# Interface mutations in a minibinder against a Nocardia recombinase

The binder covers one face of a target helix, together with a neighboring strand and loops. This surface combines small valine and threonine side chains with charged arginines and lysines. The target is a resolvase/invertase-type recombinase catalytic domain-containing protein from Nocardia, and the binder is a helical miniprotein of 92 residues.

Target sequence: MKFRPTAVGYLRCDVSGAQQQWDEDQIRSVAKRMGYDLAKIVVVDGRGNERPLVGLKTTVTRLGAEAVFTASLAHFPGEDVPADLVRSVDVVTVSPENTYARAGASS

Starting binder sequence: SKEVEAAIDLQMIDQEAIGKKYGSGNEFAKKVYNALGDVFDKVIEKASPEELRLFTENPDKPIAVLRELSEKHGLTEDFEKFEEAARELLNQ

A model of the two together, with the target as the first chain:
């Protein structure tokens, strides 16, 4: 018997724009299909925000999440998978669907 | 001030809630996000896996955990910078 691992969604509303509800729906659908319990979707405005991932990181840590779902890498700073995030969680994009597996940290 | 500290504990960890309440372009909110990120990232780097489980074990008091771990790991000044920024946001 298995229980579902916890996931957290992440979106920048300034990236999603008018598509935000669609991005949220896609994240929920893909996380469900992949067998995750999606606990919440963290939405932030990234404009003028030097630390747009702070809320995501604290939520992941507080909930013990094993994966982060987002619409695309455009939602992350530098449009790249955050190295410090992927040390502890898998990152999954939905448009296009890709999985960036967590790094095998030795300590 | 106890009510303020409880509000800090529940609200300041959630950028979305802060953005909805104070406006996403709010300069005080940005100061809070930056200071929180600074101290949180340092704590995550220094804390053991067992210490980090305190966040999961105390999901309703994340800032209290952050304070304790900050003080333990010599990050009191970083935490106080975050706390002052949060206080300023709540006082507007």
């Amino acid at each position: 018997m298995k229980f579902r691992p916890t996931a957290v969604g992440y979106l920048r509303c300034d990236v999603s724009g008018a598509q935000q509800q669609w991005d949220e729906d896609q994240i929920r659908s893909v996380a469900k299909r992949m067998g995750y319990d999606l606990a919440k979707i963290v939405v932030v405005d990234g404009r003028g925000n030097e630390r747009p991932l702070v809320g995501l990181k604290t939520t992941v840590t507080r909930l013990g999440a094993e994966a982060v779902f987002t619409a695309s890498l455009a939602h992350f700073p530098g449009e790249d998978v955050p190295a410090d995030l992927v040390r502890s969680v898998d990152v999954v994009t939905v448009s296009p669907e890709n999985t960036y597996a967590r790094a095998g940290a030795s300590s | 001030s106890k009510e303020v500290e409880a509000a800090i504990d529940l609200q300041m960890i959630d950028q979305e809630a802060i953005g909805k309440k104070y406006g996403s372009g709010n300069e005080f909110a940005k100061k809070v996000y930056n200071a929180l990120g600074d101290v949180f990232d340092k704590v995550i780097e220094k804390a053991s896996p067992e210490e980090l489980r305190l966040f999961t074990e105390n999901p309703d008091k994340p800032i209290a955990v952050l304070r304790e771990l900050s003080e333990k790991h010599g990050l009191t000044e970083d935490f106080e910078k975050f706390e002052e920024a949060a206080r300023e946001l709540l006082n507007q």

All structures and binding changes described here are computational predictions rather than experimental observations. Each mutant is built from and compared with the reference, the best design up to that point, beginning with the starting binder. All mutations are in the binder.

## 1. Ile13→Asn, Asp14→Gln, Gly37→Phe

Ile13, in helix 1, rests against target Thr58 and Arg62. Asp14 grazes target Lys40, and Gly37, in helix 3, grazes target Arg51 and Val54. Applied to the reference, these mutations are predicted to disfavor binding strongly. No reliable binding geometry emerges. Asparagine may weaken a nonpolar contact, and phenylalanine may not fit where glycine approaches the target.

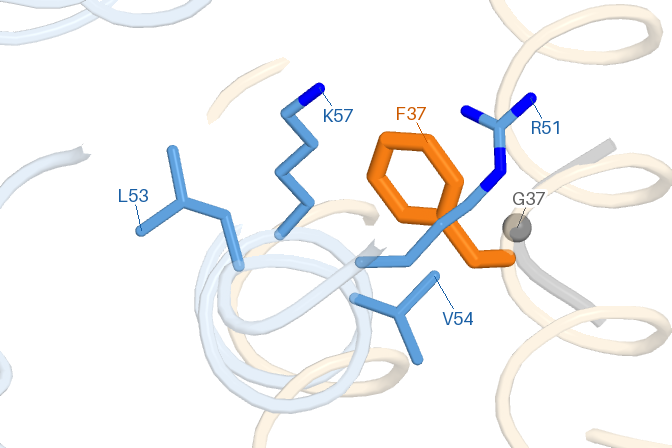
Gly37→Phe is overlaid on the reference pose near target Arg51 and Val54, with the old side chain gray, the new one orange and target residues blue. Only one of the repeated predictions is pictured each time, with dashes for its possible hydrogen bonds; the text goes by what most predictions agree on, which may be fewer bonds.

## 2. Gln15→Asp

Gln15, in helix 2, lies against target Val44 and hydrogen-bonds to the backbone of target Arg51. For this binder, Gln15→Asp is computed to be roughly binding-neutral, and it is not retained. Aspartate keeps the Val44 contact but loses the hydrogen bond, suggesting that this bond contributes little.

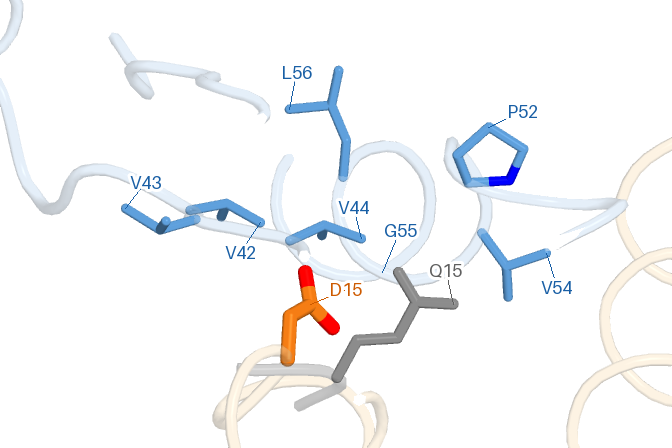
Gln15→Asp is shown near target Val43, Val44 and Val54.

## 3. Ile13→Ala, Gly37→Ala

Ile13 contacts target Thr58 and Arg62, while Gly37 just reaches target Arg51 and Val54. Introducing both alanines gives a predicted decline in binding. The binder cannot be placed with confidence. Lost packing at position 13, crowding at position 37, or both could be responsible.

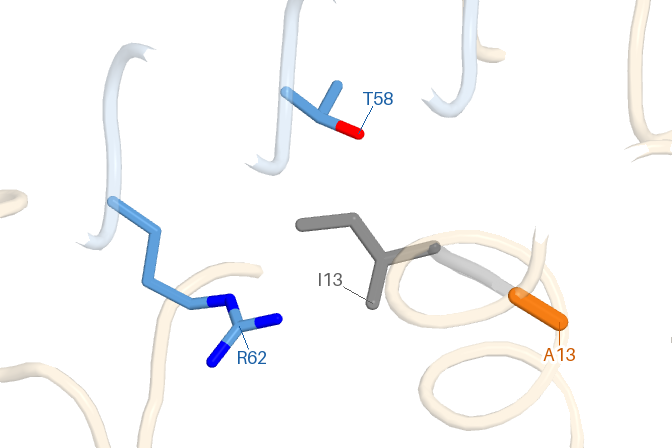
Ile13→Ala is overlaid on the reference pose beside target Thr58 and Arg62.

## 4. Asp14→Tyr, Thr56→Glu

The loop residue Asp14 lightly contacts target Lys40, and Thr56, in helix 4, hydrogen-bonds to the backbone of target Thr61. Per the model, the pair probably lowers affinity sharply. No dependable complex is obtained. Glutamate is longer than threonine and lacks its hydroxyl donor, so it is unlikely to preserve that bond, although the tyrosine may also contribute.

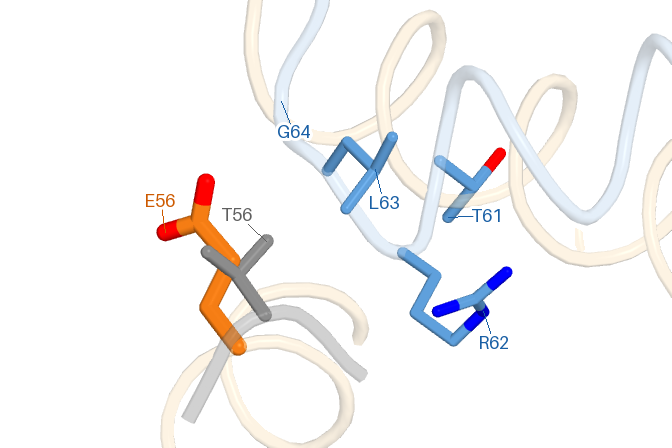
Thr56→Glu is overlaid on the reference pose beside target Thr61 through Gly64.

## 5. Glu16→Met, Gly37→Lys, Asp41→Val

Glu16 touches target Val43, Gly37 lies near target Arg51 and Val54, and Asp41 forms salt bridges with target Arg51 and Lys57 while sitting close to target Asp84. In this mutant, predicted recognition of the target is far poorer than in the reference. Its placement is uncertain, but removing a carboxylate and adding a lysine beside basic target residues plausibly spoils the charge match.

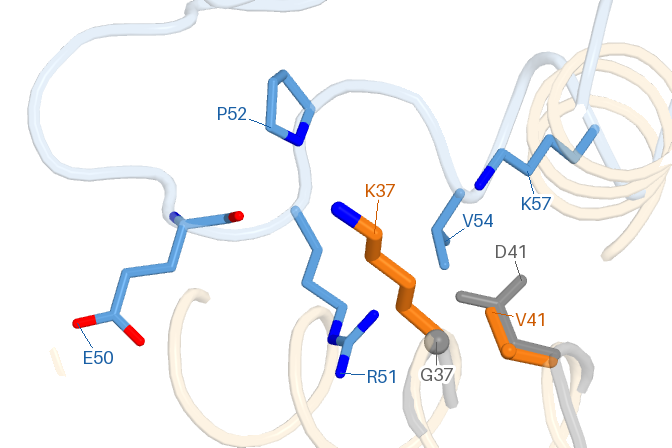
Asp41→Val and Gly37→Lys are overlaid on the reference pose near target Arg51, Val54 and Lys57.

## 6. Leu36→Lys

Leu36, in helix 3, makes a hydrophobic contact with target Val54. Applied to the reference, Leu36→Lys disfavors binding in the model. The bound arrangement is unresolved, but this single change suggests that a charged side chain is a poor partner for the valine.

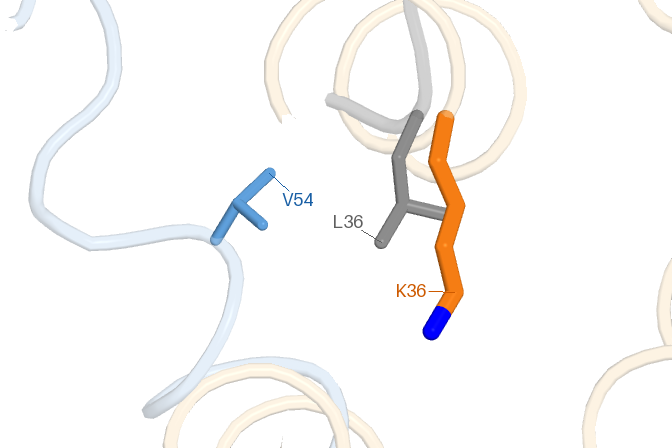
Leu36→Lys is overlaid on the reference pose beside target Val54.

## 7. Leu36→Ile, Thr56→Asp

Leu36 meets target Val54, and Thr56 bonds to the target backbone at Thr61. For this binder, the two mutations are expected to hinder binding severely. No trustworthy contacts can be assigned. Isoleucine branches closer to the backbone and may pack differently, while aspartate cannot replace a hydroxyl as a hydrogen-bond donor.

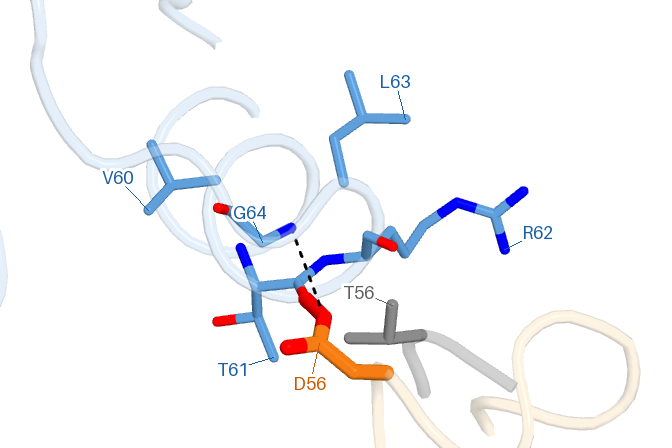
Thr56→Asp is shown near target Thr61, Arg62 and Gly64.

## 8. Ile13→Ala, Glu16→Met, Phe40→Tyr

Ile13 contacts target Thr58 and Arg62, Glu16 contacts target Val43, and Phe40 lies across target Lys57, Thr58 and Thr61. Introducing these mutations produces a large decline in computed binding. The model settles on no clear pose. Trimming Ile13 and pushing a hydroxyl into the Phe40 site could each disturb packing on the target helix.

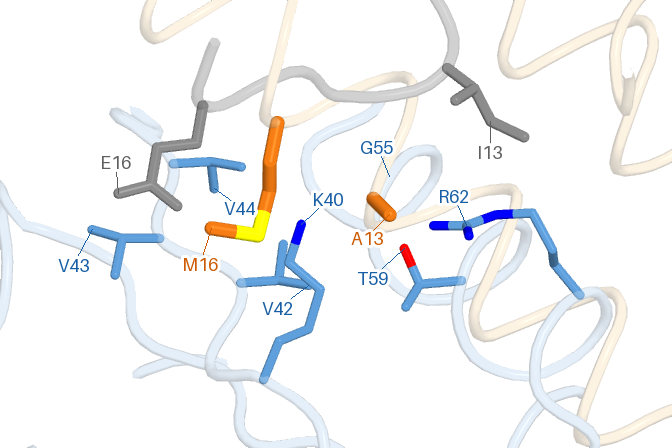
Ile13→Ala and Glu16→Met are overlaid on the reference pose near target Lys40, Val43 and Arg62.

## 9. Gln15→Met, Gly19→Tyr, Ile44→Leu

Gln15 contacts target Val44 and the Arg51 backbone, Gly19 has no stable partner, and binder Ile44 skims target Thr61. Per the model, this combination probably boosts affinity, and it becomes the reference.

The binder shifts. Tyr19 now rests on target Val44 and Leu44 on target Lys57, while Met15 only brushes target Thr58. Binder Tyr33 gains packing on target Arg51 and a hydrogen bond to its backbone, whereas binder Leu36 leaves target Val54. The new packing may outweigh the losses, but no single mutation can be credited.

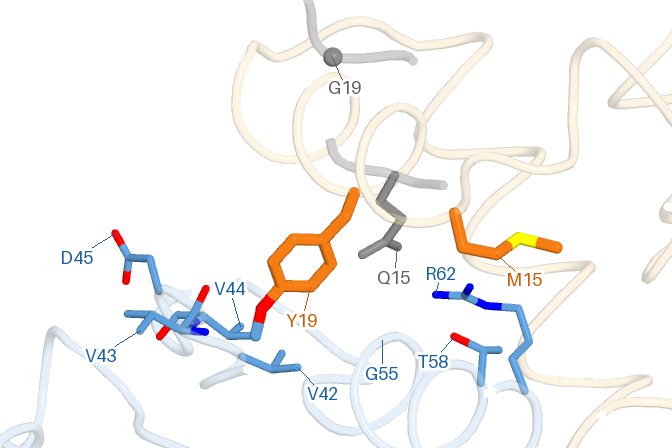
Gln15→Met and Gly19→Tyr are shown near target Val44 and Thr58, with the previous binder overlaid on the new pose.

## 10. Tyr19→Met, Gly37→Ser

Tyr19, in helix 2, covers target Val44, and Gly37 lightly touches target Arg51 and Val54. In this mutant, modelled recognition is poorer than in the reference. Met19 makes no lasting contact, Ser37 presses against Arg51 and Val54, and binder Met15 reaches Val54. The salt bridge from binder Asp41 to Arg51 disappears. The added packing apparently fails to repay the lost aromatic contact and ion pair.

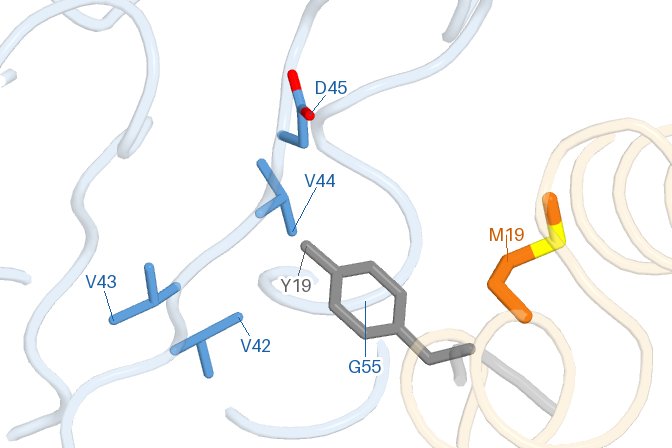
Tyr19→Met is shown near target Val43, Val44 and Asp45.

## 11. Asp38→Glu, Leu44→Lys, Leu52→Glu

Asp38 forms a salt bridge with target Arg51, Leu44 lies along target Lys57, and Leu52 grazes target Thr61. Applied to the reference, these mutations are predicted to disfavor binding. Glu38 loses the salt bridge, Lys44 hydrogen-bonds to Thr61, and Glu52 has no steady partner. Binder Tyr33 releases target Arg51 and Val54, and new contacts from binder Met15, Asn34 and Leu36 seem insufficient to compensate.

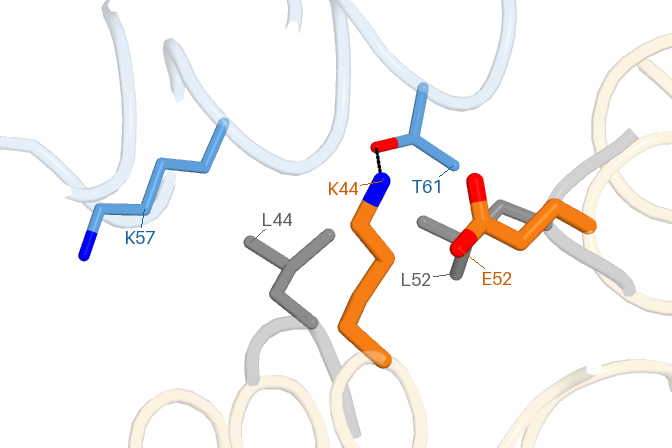
Leu44→Lys and Leu52→Glu are shown with target Lys57 and Thr61.

## 12. Leu36→Gln, Gly37→Trp

Leu36 has no persistent contact in this reference, while Gly37 stays near target Arg51 and Val54. For this binder, the pair greatly hinders predicted binding. No convincing complex forms in the model. The bulky indole probably keeps helix 3 from approaching the target, though a cost from glutamine cannot be excluded.

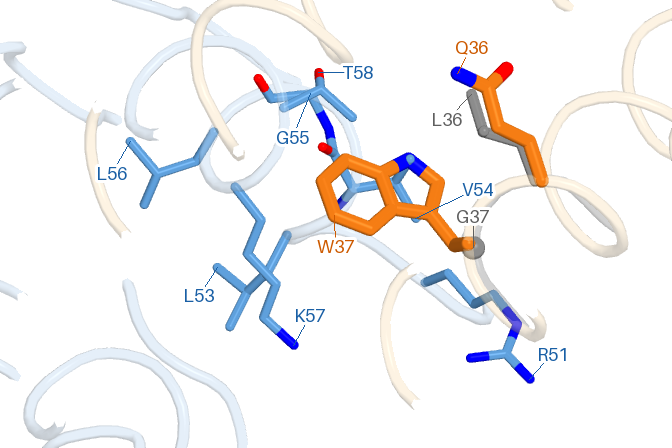
Gly37→Trp and Leu36→Gln are overlaid on the reference pose near target Arg51, Val54 and Thr58.

## 13. Tyr22→Asp, Gly37→Leu

Tyr22, in helix 2, makes no steady target contact, and Gly37 skims target Arg51 and Val54. Introducing both mutations brings a steep decline in predicted binding. The pose is indeterminate. Every Gly37 replacement so far accompanies a loss, milder with alanine or serine, which suggests limited space, although none is tested alone.

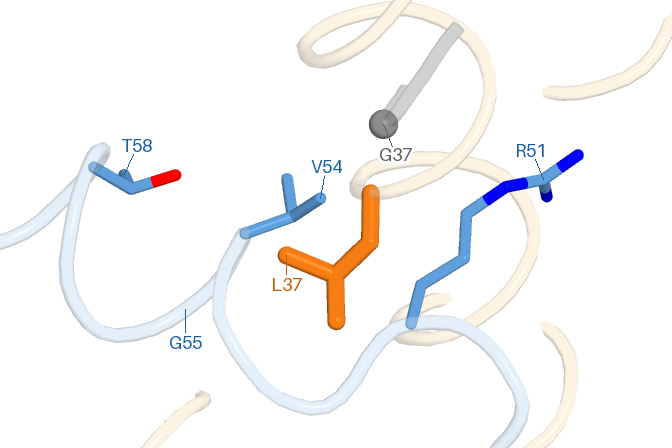
Gly37→Leu is shown near target Arg51, Val54 and Gly55.

## 14. Met15→Gln, Tyr33→Asn

Met15 brushes target Thr58. Tyr33, in helix 3, lies against target Arg51 and Val54 and bonds to the Arg51 backbone. Per the model, these mutations probably boost affinity substantially, and the mutant becomes the reference.

Gln15 settles against target Gly55. Asn33 keeps the backbone bond and the Val54 contact and adds a hydrogen bond to target Asn49. Binder Asn34 bonds to target Glu50, and binder Met12 and Ile13 gain backbone hydrogen bonds to target Thr58 and Lys40, respectively. A compact amide at position 33 may allow closer seating, but its effect is not separated from that of Gln15.

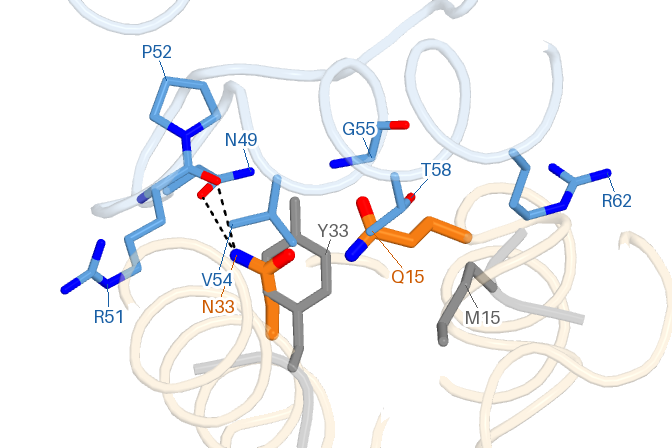
Tyr33→Asn and Met15→Gln are shown near target Asn49, Arg51, Val54 and Gly55.

## 15. Glu80→Ser

Glu80, in helix 6, has no stable contact with the target. In the Glu80→Ser mutant, predicted recognition is about equal to that of the reference, which is kept. Serine likewise makes no contact, consistent with a position away from the interface.

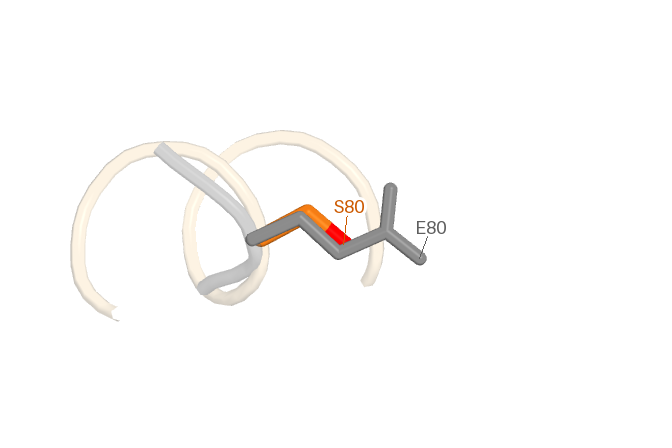
Glu80→Ser is shown with no target residue near enough to draw.

## 16. Gln15→Tyr, Glu16→Phe, Asn34→Arg

Gln15 rests on target Gly55, Glu16 now lacks a steady partner, and Asn34 bonds to target Glu50 while touching target Arg51. Applied to the reference, this set strongly disfavors computed binding. No reliable geometry results. The aromatic rings may crowd the interface, and Arg34 may be repelled by Arg51.

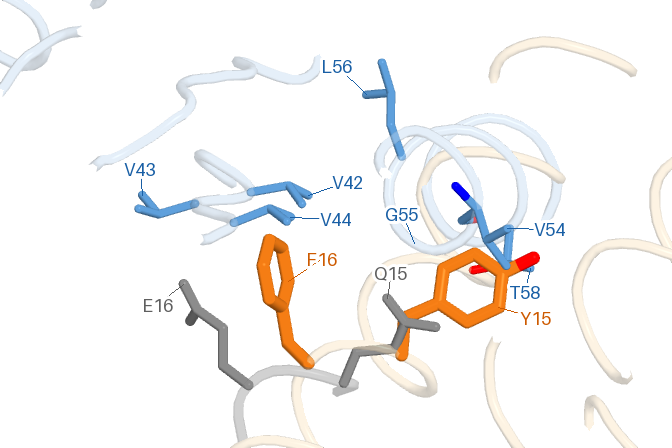
Gln15→Tyr and Glu16→Phe are overlaid on the reference pose near target Val43, Val44 and Gly55.

## 17. Phe55→Leu

Phe55, in helix 4, sits against target Thr61. For this binder, Phe55→Leu is predicted to hinder binding. Leucine still reaches Thr61, but binder Met12, Ile13 and Pro59 lose their backbone hydrogen bonds to target Thr58, Lys40 and Arg62, respectively. The larger ring may therefore help position the surrounding binder backbone.

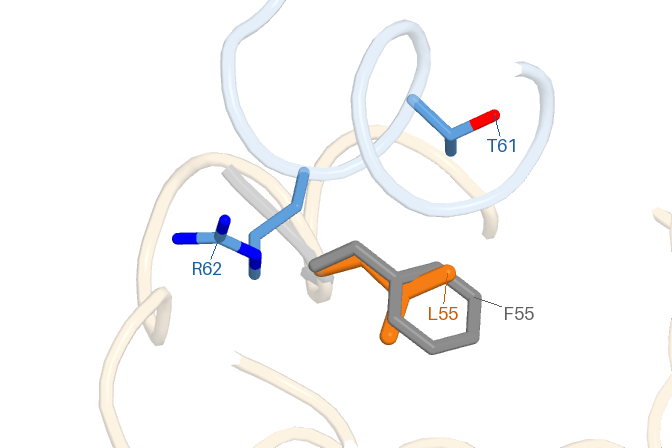
Phe55→Leu is shown with target Thr61 and Arg62.

## 18. Ile63→Tyr

Ile63, in helix 5, makes no persistent target contact. Introducing Ile63→Tyr yields an improvement in predicted binding, and this mutant becomes the reference. Tyrosine has no steady target partner either, so the contacts do not explain the gain.

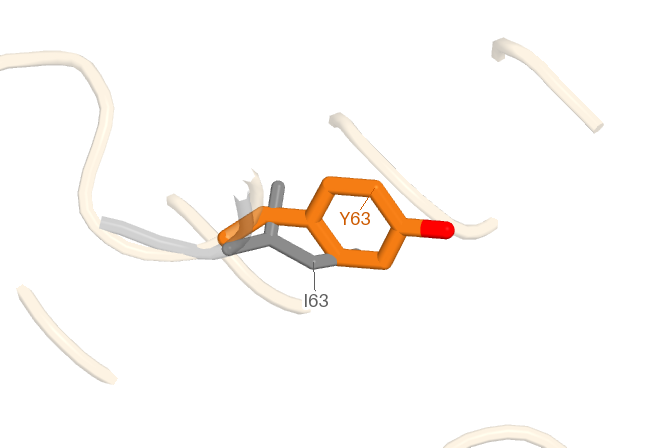
Ile63→Tyr is shown with no target residue within drawing range.

## 19. Leu36→Phe, Asp38→Glu, Leu52→Phe

Leu36 again contacts target Val54, Asp38 pairs with target Arg51, and Leu52 just reaches target Thr61. Per the model, these mutations probably lower affinity greatly. Phe36 spans target Val54 and Thr58, Glu38 keeps the salt bridge, and Phe52 lies against Thr61. However, binder Met12 loses its bond to Thr58, and binder Pro62 leaves target Arg62. The larger side chains may gain local contact while prying other regions apart.

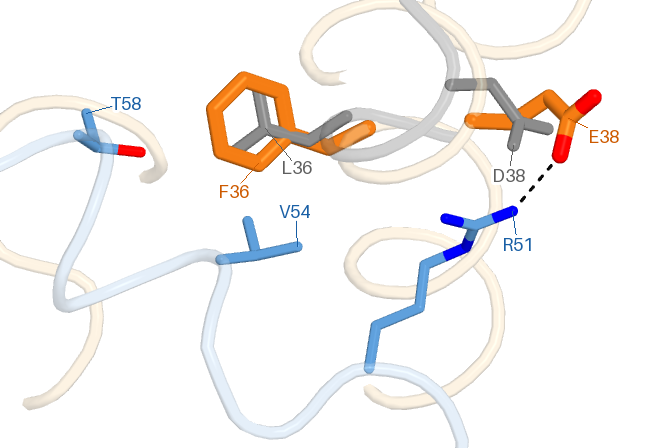
Leu36→Phe and Asp38→Glu are shown with target Arg51, Val54 and Thr58.

## Final design and target preferences

Mutant 18 is the best design overall, with a confidently modelled interface and far better predicted binding than the starting binder. It carries Gly19→Tyr, Tyr33→Asn, Ile44→Leu and Ile63→Tyr, with position 15 back at glutamine.

Final binder sequence: SKEVEAAIDLQMIDQEAIYKKYGSGNEFAKKVNNALGDVFDKVLEKASPEELRLFTENPDKPYAVLRELSEKHGLTEDFEKFEEAARELLNQ

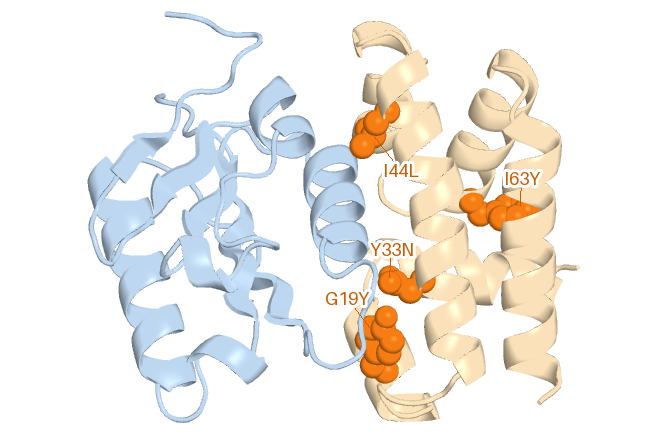
The final complex shows the target in pale blue and the binder in pale orange, with side chains that differ from the start as orange spheres.

The predictions favor an interface centered on binder helix 3. Compact amides at positions 33 and 34 hydrogen-bond to the target loop from Asn49 to Arg51. Binder Asp38 and Asp41 pair with target Arg51, and Asp41 also pairs with target Lys57. Nonpolar binder Leu36, Phe40 and Leu44 cover the target helix from Val54 to Thr61.

Around this core, the favored design places binder Ile13 and Pro62 against target Arg62, with an aromatic ring at position 55 and a hydroxyl at position 56 beside target Thr61. Backbone hydrogen bonds from binder Met12, Ile13 and Pro59 complete the site. Binder Tyr63 is favored for reasons the contacts leave open, and Tyr19 is retained without being a principal contact in the final complex.

Single mutations argue against lysine at binder position 36 and leucine at 55. Combined mutations argue, less specifically, against shortening Ile13, placing an acid at 56, or replacing Asp38 or Asp41. Most consistently, the predictions favor keeping glycine at 37 and avoiding added bulk where helix 3 approaches target Arg51 and Val54.